The target is a PadR family transcriptional regulator from Alphaproteobacteria.

Target sequence: MARAPNTSPQAIKLFSAMVSGANQWRHGYDLMQASGLKSGTLYPLLIRLTESDLLESQWSETEGGRPRARQVYRLTKNGISFASSLLAEECVRDLFKPVASP

Starting nanobody, numbered sequentially along the chain: QVQLQESGGGLVQPGGSLRLSCAASGRTLSNYPTSWFRQAPGKEREFVAVAIWIVDKTFYADSVQGRFTVSRDDAKNTVYLQMNSLKPEDTAVYYCAIGTFYRGRLVLSYWGQGTQVTVSS

The predicted pose of the binder on its target:
């Protein structure tokens, strides 16, 4: 069954990690921990979502010219709207259900 | 530290109305999904409504759709549940809660202590 672009279960997990504190720039490894995604899934997703203008990326900068700059990511304005709407539709459905059998 | 306090419950006749309030301290309610649940004696807690303020979306259980409305007053950091056309089946303790999204789920981490609503002749 085909899904709309950027609505996979993996995308939903990543958006969950990014929507709380959406103004913050996050390293990929922090996003792995918060989302539960492994690097082989996370980094291709970050690329696709950046290409879709749902994320933006930059090199992190430190005062004093340290050589430890790394790519950081956050939701764009479009990404915040998209992610919040998707999460609202996908993640609140379980609240409606009566207690399910095991 | 987050504290939620419900109020506005009471005894009302069928067909009547009540407005419940959920006042918060420690966090700005409009920054978080805010939900109402209810629990009748001997039953499991059941979903009533949730508001996702950042995208201006609200969702209601089928049993209350069209009768209940969630709103807010940001100046008072308070969320309301307007309950109209009340039925005996609406009798329950009503709880408000706030949550966050975590790995594709809405996790309701902070709850009030509840307010009793009784709909009876």
């Amino acid at each position: 069954m085909a899904r709309a672009p950027n609505t996979s279960p993996q995308a939903i997990k990543l958006f969950s990690a990014m929507v709380s504190g959406a103004n913050q720039w996050r390293h990929g490894y922090d996003l792995m921990q918060a989302s539960g995604l492994k690097s082989g899934t996370l980094y291709p997703l970050l690329i696709r979502l950046t290409e879709s203008d749902l994320l933006e990326s930059q090199w992190s900068e430190t005062e004093g010219g340290r050589p430890r700059a790394r790519q950081v990511y956050r939701l764009t304005k479009n990404g915040i709207s998209f992610a919040s709407s998707l999460l609202a539709e996908e993640c609140v459905r379980d609240l409606f259900k009566p207690v399910a059998s095991p | 530290q987050v504290q939620l306090q419900e109020s506005g419950g009471g005894l009302v006749q069928p067909g009547g109305s009540l407005r419940l309030s959920c006042a918060a301290s420690g966090r700005t309610l409009s920054n978080y999904p805010t939900s109402w649940f209810r629990q009748a004696p001997g039953k499991e807690r059941e979903f009533v409504a949730v508001a996702i303020w950042i995208v201006d979306k609200t969702f209601y259980a089928d049993s209350v759709q069209g009768r209940f409305t969630v709103s807010r007053d940001d100046a008072k950091n308070t969320v309301y549940l307007q309950m109209n056309s009340l039925k005996p089946e609406d009798t329950a303790v009503y709880y408000c809660a706030i949550g966050t999204f975590y790995r594709g789920r809405l996790v309701l981490s902070y709850w009030g202590q509840g307010t009793q609503v009784t709909v009876s002749s």

Every structure and binding outcome here is a computed prediction, with no measurement behind it.

## Mutant 1

Does p.Asn31Asp increase binding to the target, decrease it, or leave it unchanged?

Prediction: Decreased, so the starting design remains the incumbent, the best so far. The swap adds a negative charge to the binder's CDR1. Neither side chain makes a lasting contact with the target, so contacts do not explain the loss.

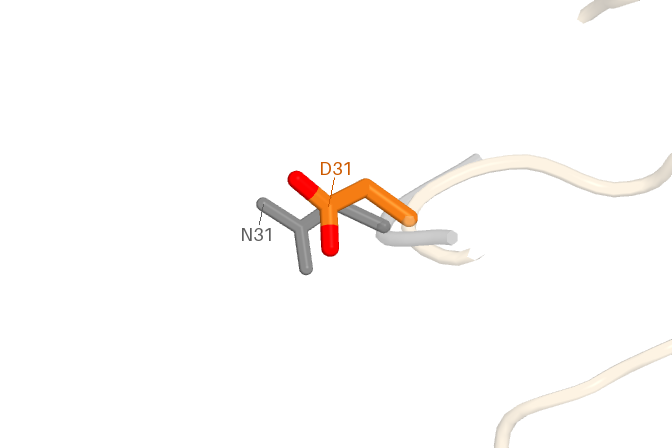
Close-up of p.Asn31Asp, with old side chains gray, new ones orange and target residues blue throughout, though none is near enough to draw here. Each close-up shows one of several predicted models, with close polar atoms joined by dashes; only those that persist from model to model count as bonds in the text.

## Mutant 2

Would ordering p.Leu106Glu give us a better binder than we have now?

Prediction: No, a far worse one. Leu106 in CDR3 only grazes the target's Cys91 and Leu95, yet the glutamate mutant has no reliable docked structure. A charge is probably unwelcome beside these nonpolar side chains. Leucine stays.

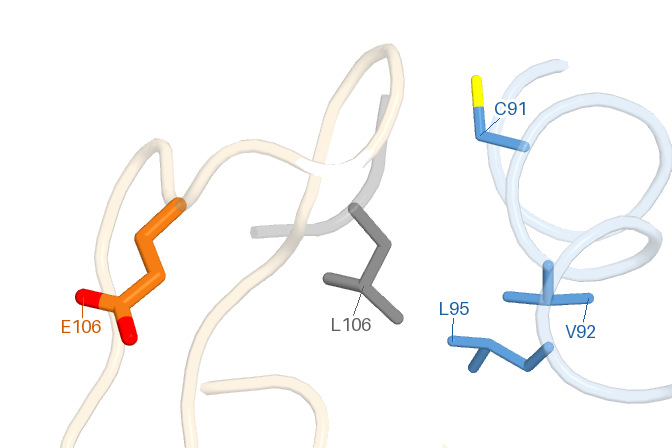
p.Leu106Glu overlaid on the incumbent's pose, with target Cys91, Val92 and Leu95.

## Mutant 3

Is it true that p.Val55Ala would impair recognition of the target?

Prediction: Not true; recognition would improve, and this becomes the incumbent. In CDR2, valine rests against the target's helical Ser84 and Ser85, while alanine meets only Ser84. Fewer contacts can be better: a lone methyl group may let the loop settle more comfortably against the helix.

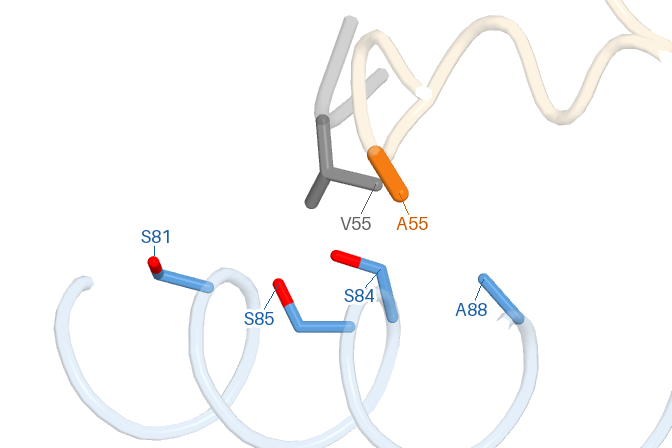
p.Val55Ala beside target Ser81, Ser84, Ser85 and Ala88.

## Mutant 4

Is binding increased, decreased or unchanged by p.Gly104Glu?

Prediction: Greatly decreased. The backbone of Gly104 in CDR3 hydrogen-bonds to the target's Ser16; with glutamate, the binder cannot be placed with confidence. So close an approach may leave no room for a side chain. Glycine is kept.

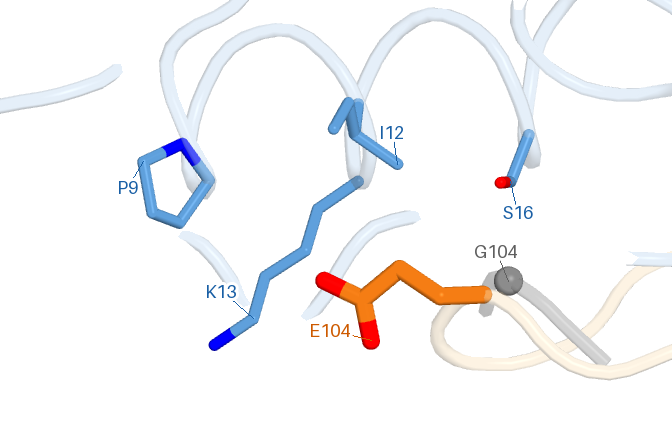
p.Gly104Glu near target Pro9, Ile12, Lys13 and Ser16.

## Mutant 5

Would p.Gly104His buy us a better binder?

Prediction: No, a much worse one, and the incumbent stands. The arrangement that bonds Gly104 to target Ser16 again gives way to uncertain docking. Since an acid and a largely neutral ring both fail, the likelier problem is bulk, or losing a backbone shape that glycine allows.

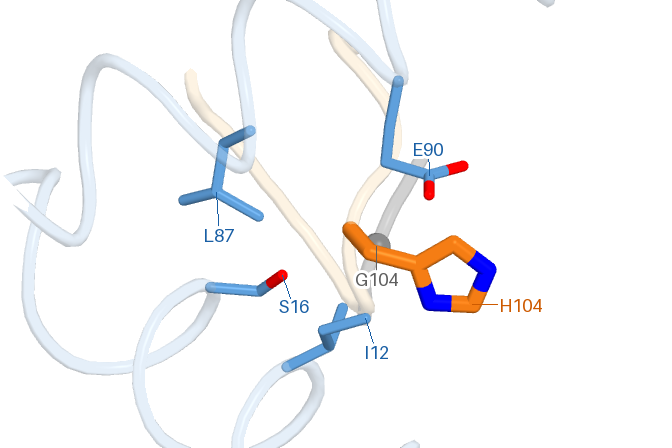
p.Gly104His near target Ile12, Ser16, Leu87 and Glu90.

## Mutant 6

Suppose we claim that p.Phe101Trp impairs recognition. True?

Prediction: True, recognition would be severely impaired. Phe101 in CDR3 nestles among the target's Ser16, Val19, Leu87 and Cys91, a mostly nonpolar patch on its helices. Tryptophan yields no trustworthy complex, perhaps because its double ring is too large for the space. Phenylalanine remains.

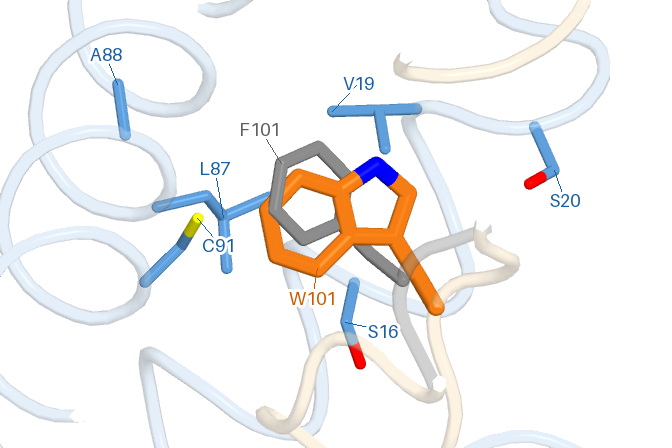
p.Phe101Trp among target Ser16, Val19, Ser20, Leu87, Ala88 and Cys91.

## Mutant 7

How should we classify binding after p.Ile52Leu: increased, decreased or unchanged?

Prediction: Sharply decreased. Ile52 in CDR2 lies against the target's Ala88, whereas the leucine mutant finds no dependable binding position. The two residues are isomers, so the place where the side chain branches seems to matter, for packing or for backbone shape. We keep isoleucine.

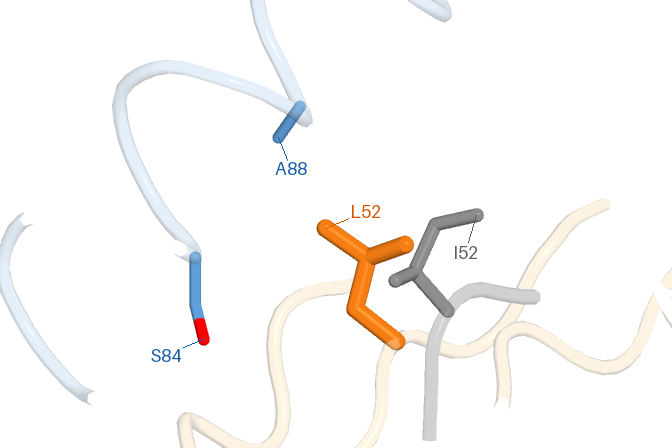
p.Ile52Leu beside target Ser84 and Ala88.

## Mutant 8

If we ordered p.Ala55His, would we have a better binder?

Prediction: No, a far worse binder. Alanine in CDR2 touches target Ser84, and with histidine the docking becomes unreliable. As with valine, the larger residue fares worse, suggesting little clearance against the helix. Ala55 stays.

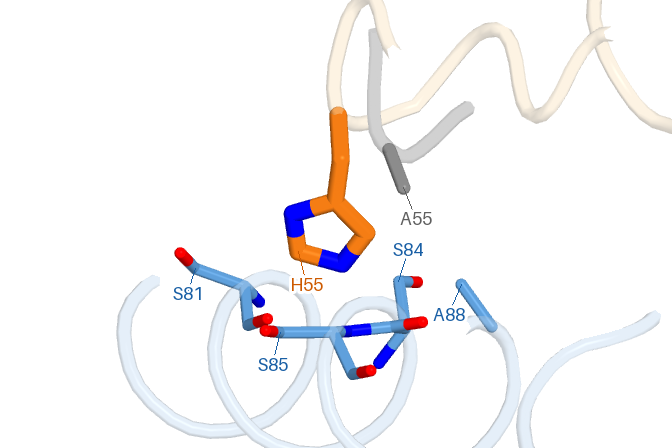
p.Ala55His facing target Ser81, Ser84, Ser85 and Ala88.

## Mutant 9

True or false: would p.Arg103Leu + p.Arg105Glu impair recognition?

Prediction: True, recognition would be impaired, so neither CDR3 swap is kept. Arg103 hydrogen-bonds to the target backbone at Gln33 and Ala34 and leans on Ser35. Leucine retains the Ser35 contact, but its side chain cannot donate hydrogen bonds. Position 105 brushes target Cys91 before and after. The lost bonds are a plausible cause, though the charge reversal could also contribute.

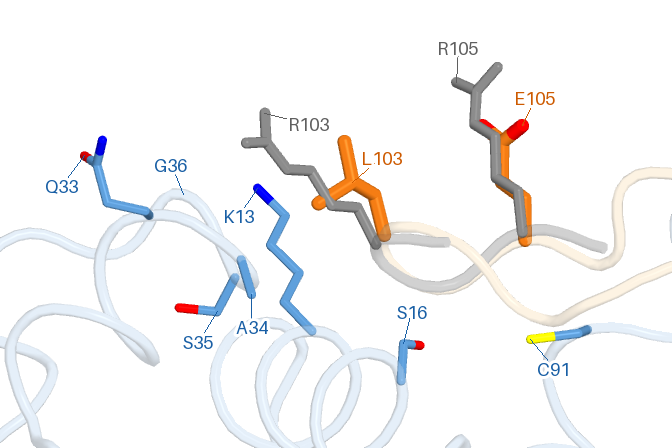
p.Arg103Leu + p.Arg105Glu with target Lys13, Ser16, Gln33, Ala34, Ser35, Gly36 and Cys91.

## Mutant 10

Does p.Ile54Tyr + p.Arg105Asp raise binding, lower it, or leave it alone?

Prediction: Lowered a great deal, and the incumbent holds. Ile54 in CDR2 sits against target Ser84, and Arg105 in CDR3 skims Cys91. The mutant has no convincing bound structure. A bulky ring might crowd the helix, or an acid might unsettle CDR3; this pair cannot tell us which.

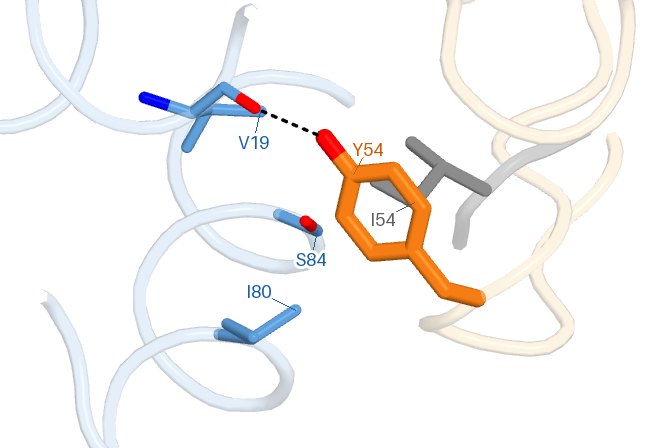
The p.Ile54Tyr swap near target Val19, Ile80 and Ser84.

## Mutant 11

Would ordering p.Ala55Val + p.Thr100Asp get us a better binder?

Prediction: No, a worse binder, and both swaps are dropped. Valine in CDR2 adds target Ser85 to its Ser84 contact. In CDR3, Asp100 hydrogen-bonds to target Ser20, where threonine had no stable partner. The added contacts bring no net gain; valine is a suspect, but the aspartate's own effect is unresolved.

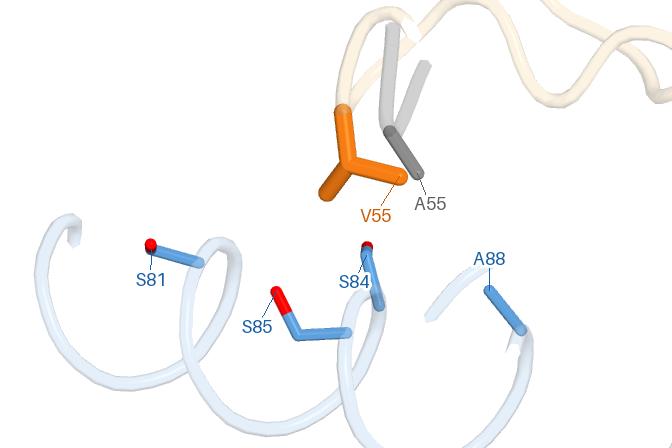
The p.Ala55Val swap beside target Ser81, Ser84, Ser85 and Ala88.

## Mutant 12

Is it true that p.Asn31Asp + p.Tyr32Val would impair recognition?

Prediction: Not true; recognition would improve, and both swaps join Ala55 in the incumbent. Neither CDR1 position holds a steady contact with the target, before or after, so any explanation, such as a change in loop shape, is indirect. Asp31 alone was unfavorable in the starting design, but Val32 has not been tried alone, so the credit stays with the pair.

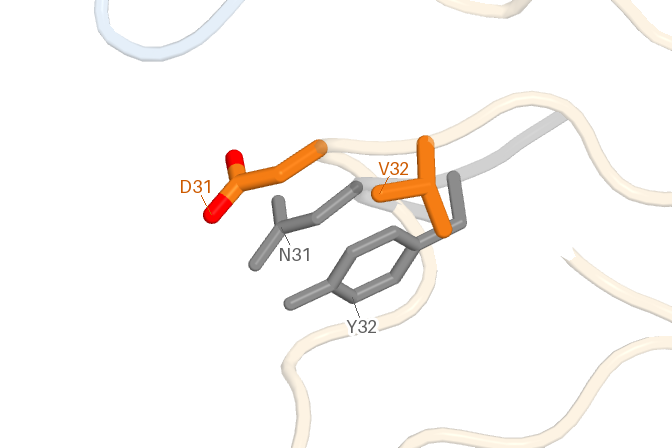
p.Asn31Asp + p.Tyr32Val, with no target residue near enough to draw.

## Mutant 13

On this incumbent, is binding increased, decreased or unchanged by p.Ala55Val?

Prediction: Greatly decreased. Valine again reaches target Ser85 as well as Ser84, but the binder's neighboring Ile54 loses its contact with Ser84. The branched side chain may nudge CDR2 out of place. Alanine is retained.

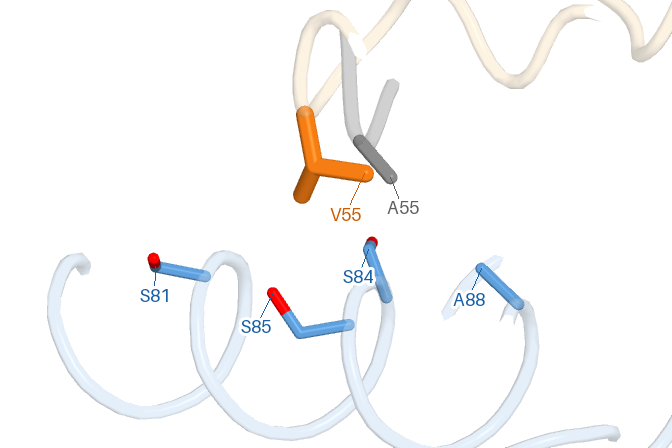
p.Ala55Val against target Ser81, Ser84, Ser85 and Ala88.

## Mutant 14

Would p.Val50Tyr + p.Leu106Phe give us a better binder than the incumbent?

Prediction: No, a much worse one, so neither is adopted. Val50 in CDR2 touches the target's Val92 and Leu95, and Leu106 in CDR3 now rests on Cys91 and Leu95. With both enlarged, no binding mode is credible. The rings may overfill this nonpolar area, though either alone could be responsible.

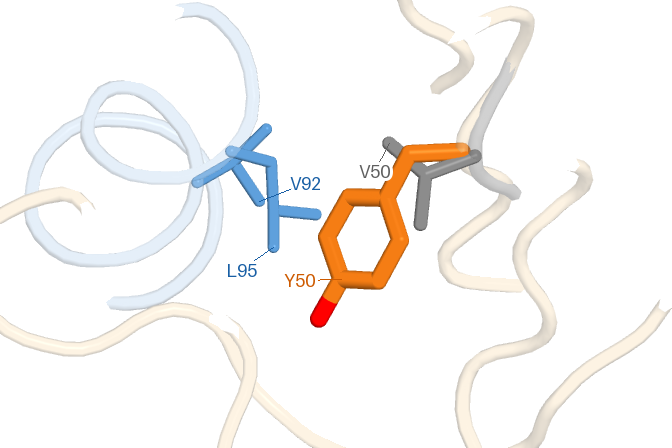
The p.Val50Tyr swap overlaid on the incumbent's pose, with target Val92 and Leu95.

## Mutant 15

Someone claims that p.Leu108Phe would impair recognition. True?

Prediction: Not true; recognition would improve, and Phe108 enters the incumbent. Leucine at this CDR3 position hardly reaches the target's Leu95, while phenylalanine packs against it. The larger ring probably fills a gap and covers more nonpolar surface.

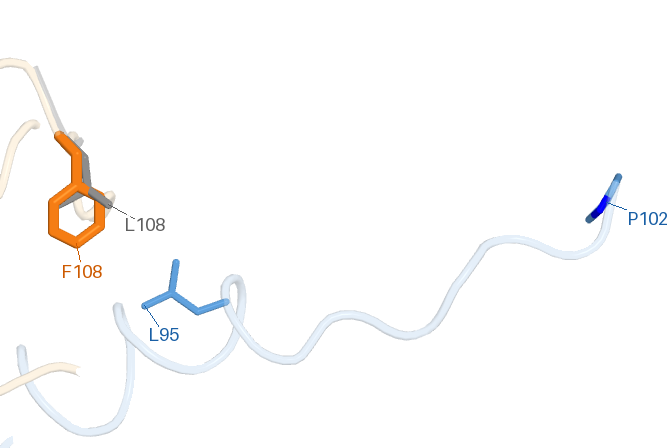
p.Leu108Phe with target Leu95 and Pro102.

## Mutant 16

Does binding go up, go down or hold steady with p.Phe101Leu?

Prediction: It goes far down. Leucine in CDR3 keeps phenylalanine's contacts with target Ser16 and Leu87 but misses Cys91. CDR2 suffers too: Ile54 leaves target Ser84, and target Glu89 loses both its salt bridge with Lys57 and its contact with Phe59. With larger and smaller replacements both failing, Phe101 looks like a closely fitted anchor, and it stays.

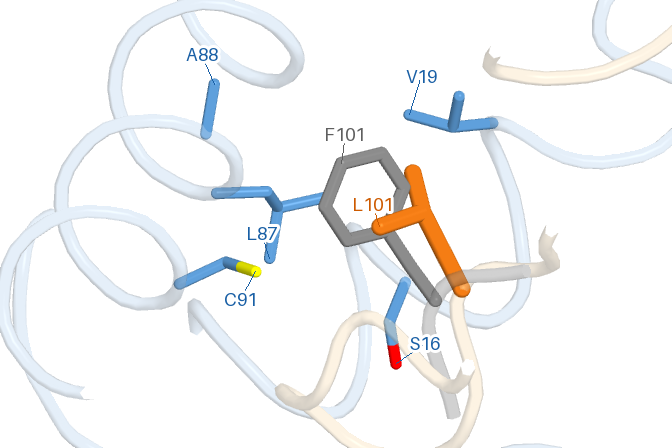
p.Phe101Leu among target Ser16, Val19, Leu87, Ala88 and Cys91.

## Mutant 17

Would ordering p.Asp31Asn + p.Ala55Val give us a better binder?

Prediction: No, a worse binder, and the incumbent stands. Position 31 in CDR1 still has no lasting target contact. Valine in CDR2 spreads from target Ser84 to Ser81 and Ser85, while the binder's Ile54 loses Ser84 and its Arg103 loses the target's loop residue Gly36. This fits crowding by valine, although the two swaps are not separated here.

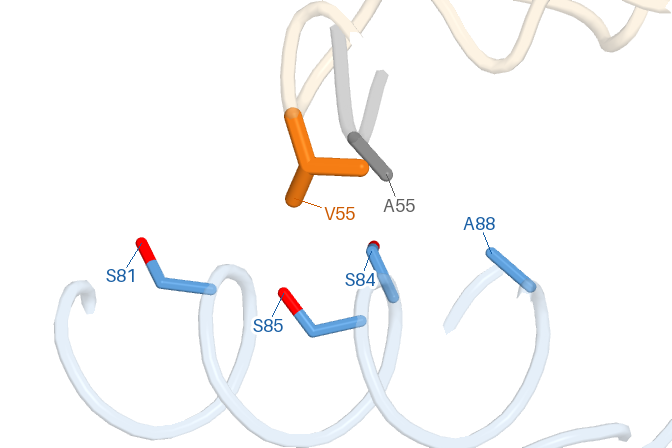
The p.Ala55Val swap near target Ser81, Ser84, Ser85 and Ala88.

## What does this target want?

The best design carries p.Asn31Asp + p.Tyr32Val + p.Val55Ala + p.Leu108Phe. It is predicted to bind far better than the starting nanobody, with a confidently modelled interface.

Final sequence: QVQLQESGGGLVQPGGSLRLSCAASGRTLSDVPTSWFRQAPGKEREFVAVAIWIADKTFYADSVQGRFTVSRDDAKNTVYLQMNSLKPEDTAVYYCAIGTFYRGRLVFSYWGQGTQVTVSS

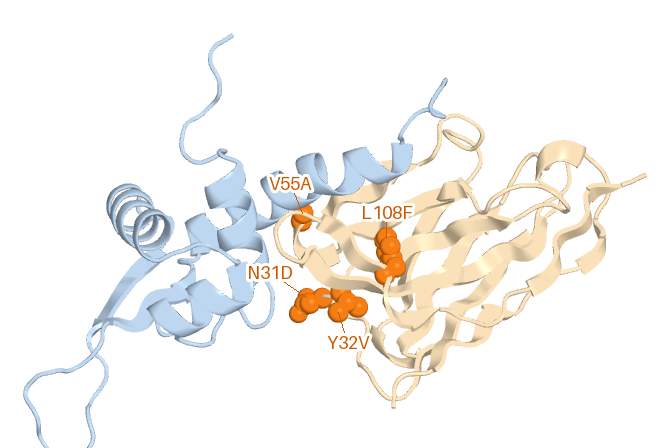
The whole final complex, with the target pale blue, the binder pale orange and side chains that differ from the start as orange spheres.

The predictions favor closely fitted nonpolar side chains along the target's helical stretch from Ser84 to Phe96. The binder's framework Phe47 covers Leu95 and Phe96, while Val50, Ile52 and Phe59 together cover Ala88 and Val92, and Phe108 adds to the packing on Leu95. Against target Ser84, they favor Ile54 beside a small Ala55. The binder's Lys57 supplies a positive partner for target Glu89.

In CDR3, they favor phenylalanine at 101 against target Ser16, Leu87 and Cys91, glycine at 104 for the backbone bond to Ser16, and arginine at 103 to donate hydrogen bonds to the backbone of Gln33 and Ala34. The binder's Asp31 and Val32 are favored as a pair, for reasons the contacts do not reveal.

They argue against larger residues at binder positions 55 and 104, tryptophan or leucine at 101, leucine at 52 and glutamate at 106. Aromatic rings at 50 and 106 together, and acids at 105, fare badly too, but are seen only in combined swaps. Extra bulk is favored where it appears to close a gap, as at 108, and an extra contact alone is no promise of better predicted binding.